# Nanobody designs against a Variovorax DUF1488 protein

The target was a DUF1488 domain-containing protein from Variovorax. Its binding site spanned a helix, a strand and nearby loops.

Target sequence: MEYDRDSTRLSYHGWEIRSHLTSASFDGTVAAGAMLYFEEACQCHIISCRQFANAGDAIQAIETRASLWIDDRESHPRTSYVEPSLLS

Starting nanobody: QVQLQESGGGLVQPGGSLRLSCAASGFTRRILGMGWFRQAPGKEREFVAASDLVDGSTNYADSVKGRFTISTDNAKNTVYLQMNSLNSGDTAVYYCAAEPLSPSPFLVAGGYAYWGQGTQVTVSS

Numbering runs sequentially along each chain, without an antibody scheme. All structures and outcomes here are computed predictions, untested by experiment.

Initially, binder R29 formed a salt bridge with target D72, binder D52 with target R50 and R65, and binder E99 with target R65. Binder V54 and L101 lay against the target helix. Every swap below was made in the binder.

## The target helix and its surroundings

T28→H + G111→D + A113→P ranked lower than the starting design. Binder T28 had grazed target V82, G111 had grazed target I47 and C49, and A113 had no lasting contact. The variant could not be placed reliably, and such sparse contacts did not explain why.

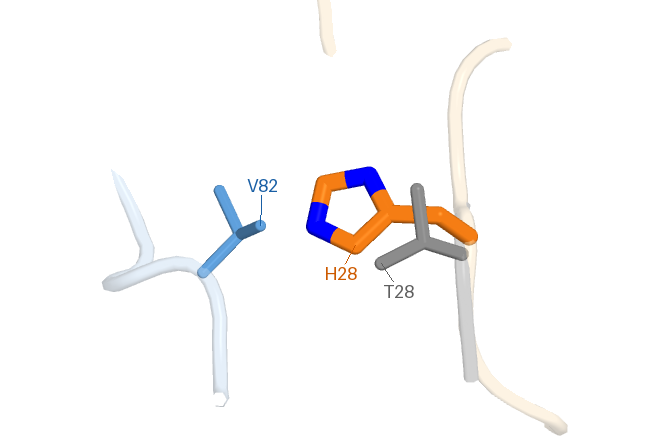
T28→H near target V82, overlaid on the earlier pose, with the old side chain gray, the new one orange and the target blue. Only one of the repeated predictions is pictured each time, with dashes for its possible hydrogen bonds; a bond that most other predictions lack is treated as absent in the text.

With R29→Y + P103→W + L107→I, predicted binding was reduced. Binder R29 had paired with target D72 and, like P103, rested on target Y81, while L107 had skimmed target H45. No dependable pose emerged. Losing proline's backbone constraint may have unsettled CDR3, although that swap was not isolated.

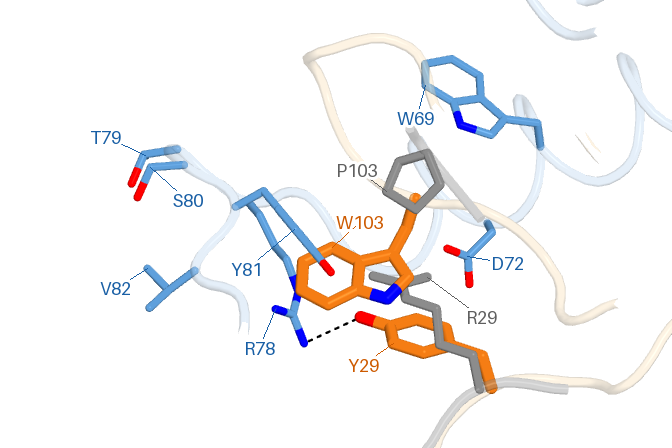
P103→W and R29→Y, with target W69, D72 and Y81.

E99→L + S102→V + P103→Y was expected to be a weaker binder than the start. It removed the acid paired with target R65 and the proline against target Y81. Binder S102 had made a backbone hydrogen bond to target W69. The new contacts were uncertain, but leucine cannot form a salt bridge, which was one plausible cost.

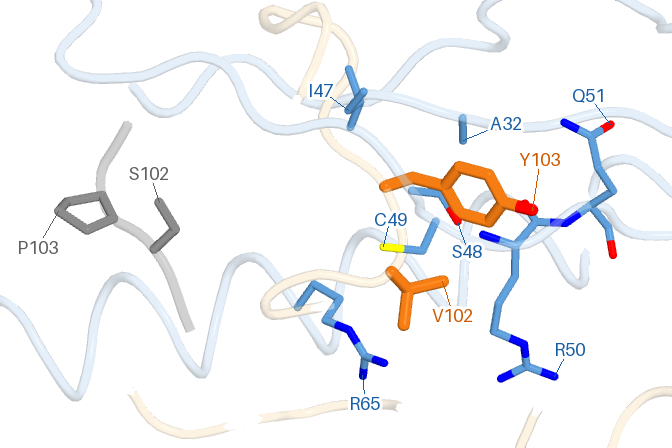
P103→Y and S102→V overlaid on the earlier pose, with target I47, R50 and R65.

R29→F + R30→I + S102→Y also ranked below the start. Hydrophobic side chains replaced the CDR1 arginines that had paired with target D72 and brushed target L68, and a ring replaced the serine bonded to target W69. Without a trustworthy pose, their effects could not be separated.

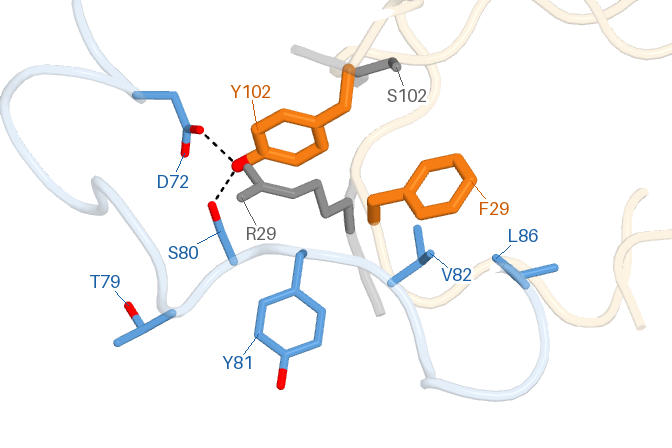
S102→Y and R29→F, with target D72, Y81 and L86.

The modelled interface deteriorated with T28→V + L101→M. Binder T28 had only glanced off target V82, whereas L101 had sat against target W69 and D72. Branched leucine may fit this helix face better than flexible methionine, though the variant's placement was unresolved.

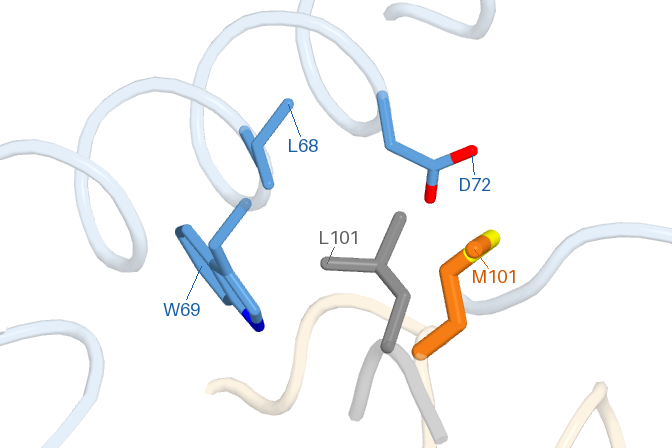
L101→M beside target L68, W69 and D72.

## CDR3 and the target strand

S104→G + A109→L + G111→E improved predicted binding and became the best design so far. The pose shifted. Binder A109 had lacked a steady partner, but L109 made backbone-to-backbone hydrogen bonds with target I47 and C49 and nestled against S48, R50, A61 and R65. Binder position 104 exchanged a faint touch on target C44 for a backbone hydrogen bond to W69, while position 111 lost its light contacts.

Elsewhere, binder P105 paired with the backbone of target H45, and R29 gained packing against target D72 and H76. Leucine plausibly filled space between strand and helix while glycine let the loop turn, but neither was tried alone. All three swaps were carried forward.

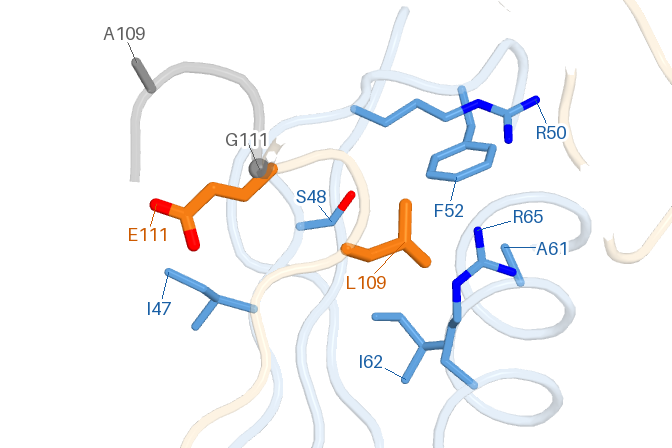
A109→L and G111→E, with target I47, S48, R50, A61 and R65 and the old binder overlaid on the new pose.

L107→N + L109→I + G110→R ranked far lower than this new best. Binder L107 had paired with the backbone of target H45 and I47 and leaned on I46. Binder L109 had continued that pairing, and G110 had just reached target C49. No reliable pose remained, perhaps because a polar residue at 107 or altered branching at 109 spoiled the fit along the strand.

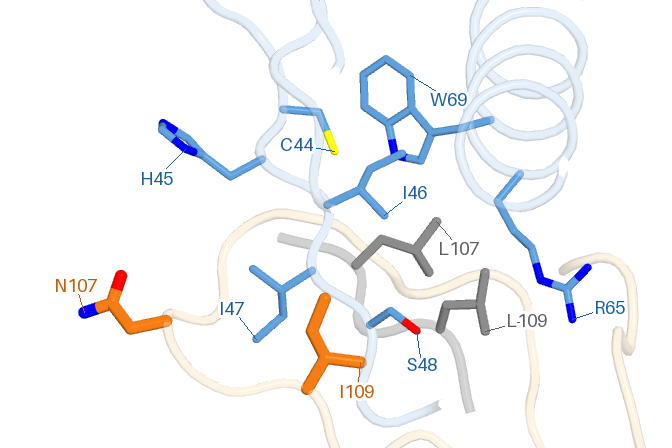
L109→I and L107→N overlaid on the earlier pose, with target H45, I46, I47 and R65.

Predicted binding was sharply reduced by S102→T + P103→E + P105→L. Binder S102 and P105 had made backbone hydrogen bonds to target W69 and H45, respectively, with P103 lightly touching the helix. The variant had no clear placement. Removing both prolines may have left the loop too flexible to present its backbone.

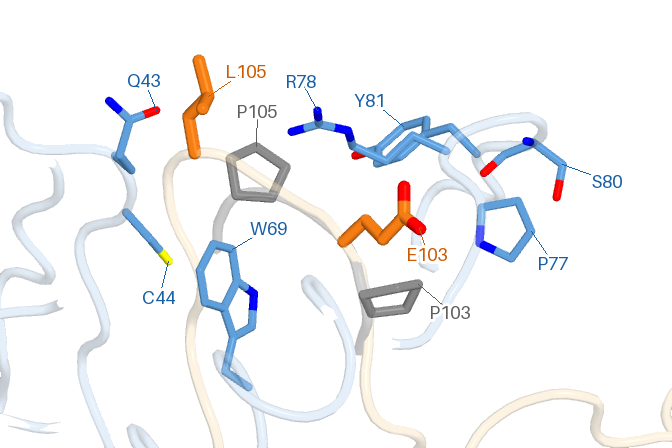
P105→L and P103→E, with target Q43, C44, W69 and Y81.

E99→W + P105→I + F106→V was expected to reduce affinity greatly. It removed the charge facing target R65, the proline bonded to target H45 and the ring lying over target H45 and I47. The new geometry was uncertain, leaving lost charge pairing and altered loop shape as possible causes.

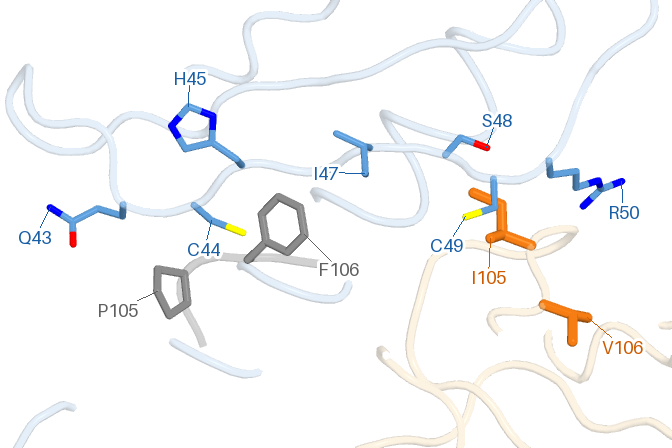
P105→I and F106→V overlaid on the earlier pose, with target C44, H45 and I47.

## CDR1 and the central CDR3 contacts

R29→F + P105→D ranked far below the best design so far. Binder R29 had contacted target D72 and H76, and P105 had bonded to target H45. No convincing pose was found. Aspartate retains a backbone carbonyl, so any cost at 105 may have come from added charge or lost rigidity.

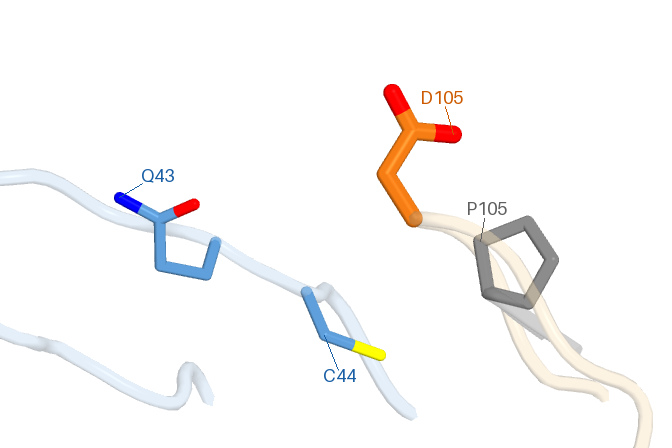
P105→D near target Q43 and C44.

R29→K + V108→F left predicted binding essentially unchanged and was not kept. Lysine preserved the positive charge and salt bridge to target D72, without the H76 contact. Phenylalanine covered target I47 and C49 as valine had. Binder L107 gained packing against target R65 while F106 lost it against target I47, consistent with a roughly even trade.

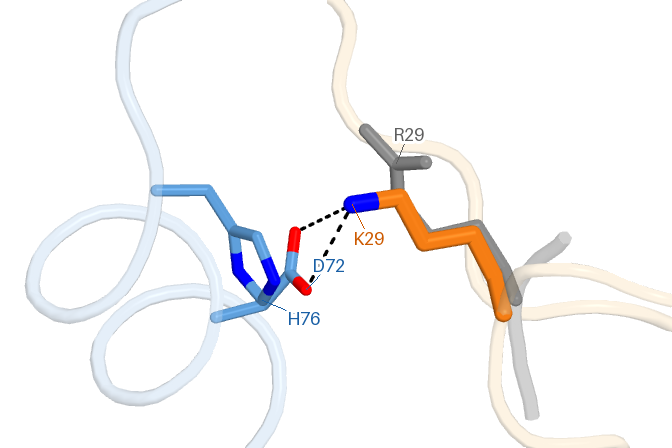
R29→K with target D72 and H76.

L101→H + G104→S + L107→Y gave a design expected to bind more weakly. Binder Y107 kept the strand contacts and added packing and a hydrogen bond to target R65, and S104 retained the bond to target W69. However, H101 contacted only target D72, where leucine had also covered L68 and W69, and binder R29 lost packing against target D72 and H76. Reduced hydrophobic coverage of the helix may have outweighed the additions.

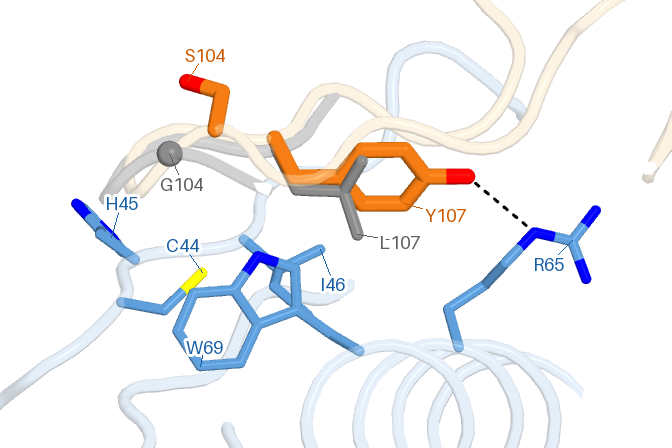
L107→Y and G104→S, with target H45, I46, R65 and W69.

R29→T + F106→I ranked higher, and both swaps were retained. Binder T29 had no steady target contact, so the salt bridge to target D72 appeared dispensable here. Binder I106 only skimmed the strand on which phenylalanine had rested. Binder V54 gained packing against target R65, L109 gained target I46 but lost R50, and V108 lost target I47. The interface may have settled more comfortably, but these contacts did not clearly explain the gain.

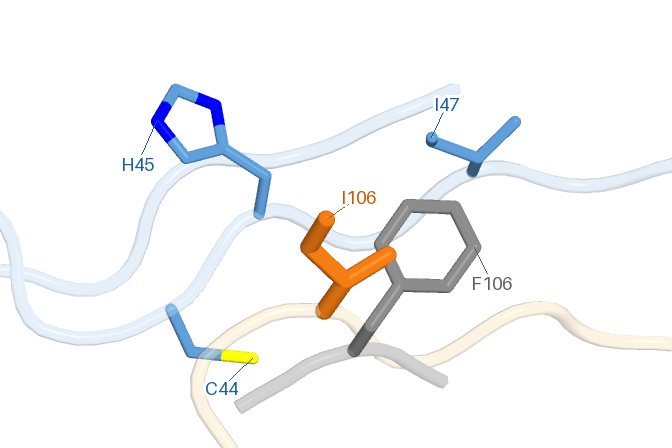
F106→I beside target C44, H45 and I47.

F27→L + I31→L + S102→F was expected to enhance affinity further and became the best design so far. Binder positions 27 and 31 had no persistent target contact before or after, and F102 kept serine's backbone hydrogen bond to target W69. Binder V108 regained target I47, while L109 lost its backbone bond with target C49. An indirect effect on loop shape was possible, but no single swap could be credited.

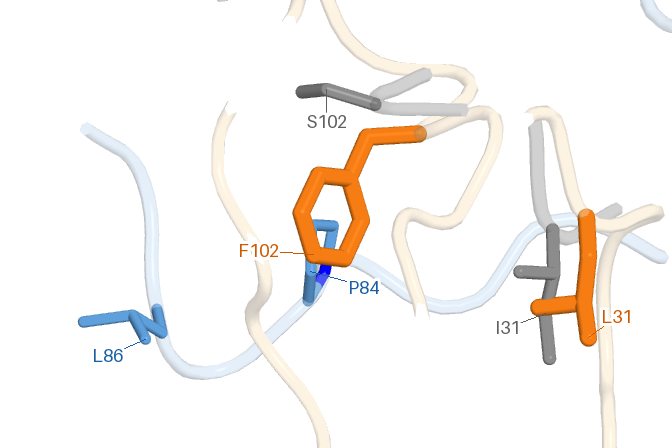
S102→F and I31→L, with target P84 and L86.

## The strand edge and CDR2

The modelled interface deteriorated markedly with P105→D + L107→I + E111→Q. Binder E111 had no stable partner, but P105 and L107 had paired with the target strand, with L107 also against target I46. The variant could not be positioned with confidence. Disturbed strand pairing seemed a likelier cause than the lost charge at 111.

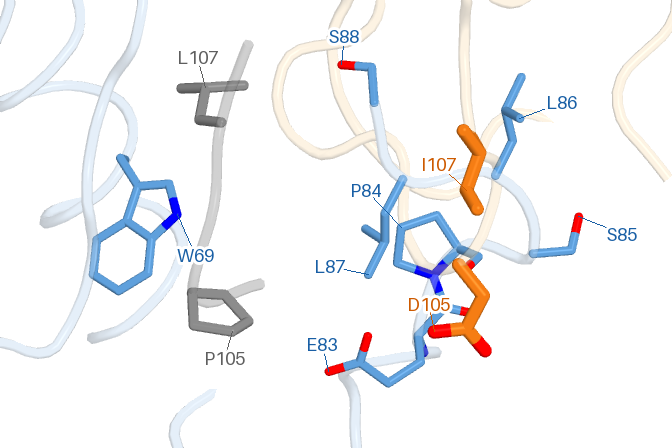
L107→I and P105→D overlaid on the earlier pose, with target W69 and E83 through S88.

D52→S + S57→E + P103→A was expected to be a much weaker binder. Binder D52 had bridged target R50 and R65, S57 had grazed target R50, and P103 had bonded to target W69 and rested on Y81. The pose was unresolved. An acid at 57 may have been no substitute for one at 52, though losing the proline could also have mattered.

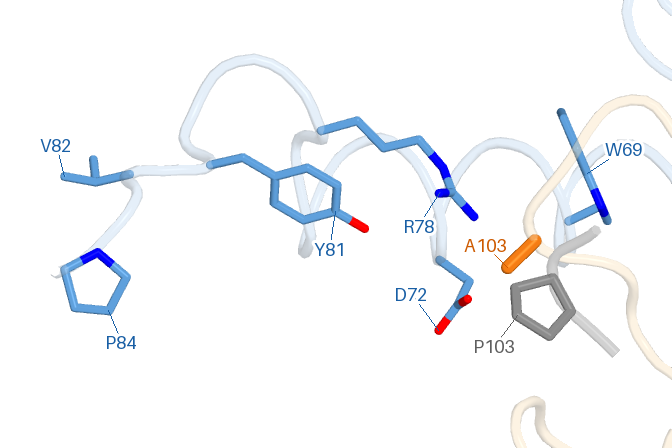
P103→A with target W69, D72 and Y81.

L101→A + L107→M + V108→T ranked far lower and gave no dependable pose. Alanine shortened the side chain that had covered target L68, W69 and D72, methionine replaced the leucine on target I46, and threonine added polarity where valine had met target I47. Poorer hydrophobic packing on both helix and strand was a plausible explanation.

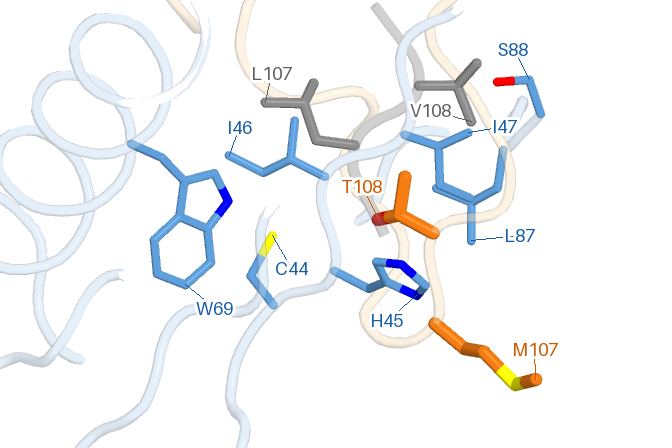
L107→M and V108→T overlaid on the earlier pose, with target H45, I46, I47 and W69.

## The whole interface

The best design overall carried F27→L + R29→T + I31→L + S102→F + S104→G + F106→I + A109→L + G111→E. It ranked far higher than the start, and its interface was predicted with moderate confidence.

Final sequence: QVQLQESGGGLVQPGGSLRLSCAASGLTTRLLGMGWFRQAPGKEREFVAASDLVDGSTNYADSVKGRFTISTDNAKNTVYLQMNSLNSGDTAVYYCAAEPLFPGPILVLGEYAYWGQGTQVTVSS

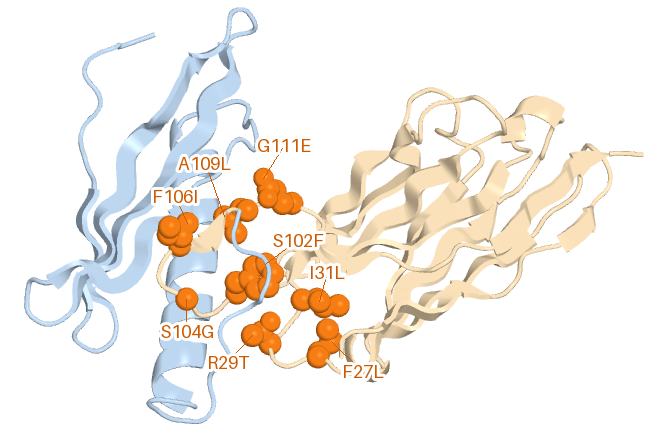
The final complex, with the target pale blue, the binder pale orange and side chains changed from the start as orange spheres.

The predictions favored a CDR3 that paired its backbone with target H45 and I47 through binder P105, L107 and L109, and hydrogen-bonded to target W69 through the backbone of positions 102 to 104. They favored leucine at binder 101 against the helix, leucines at 107 and 109 against target I46, and a hydrophobic residue at 108 over target I47. In CDR2, acidic D52 met target R50 and R65, D55 also paired with R50, and hydrophobic V54 lay on the helix. A salt bridge from CDR1 to target D72 was not required.

Every design that replaced binder D52, E99, L101, P103, P105 or L107 ranked lower, although E99 was not among the final contacts. Because swaps always came in groups, these are cautions rather than individual verdicts: the predictions favored keeping the prolines, leucines and acids, and avoiding polar replacements in the hydrophobic contacts.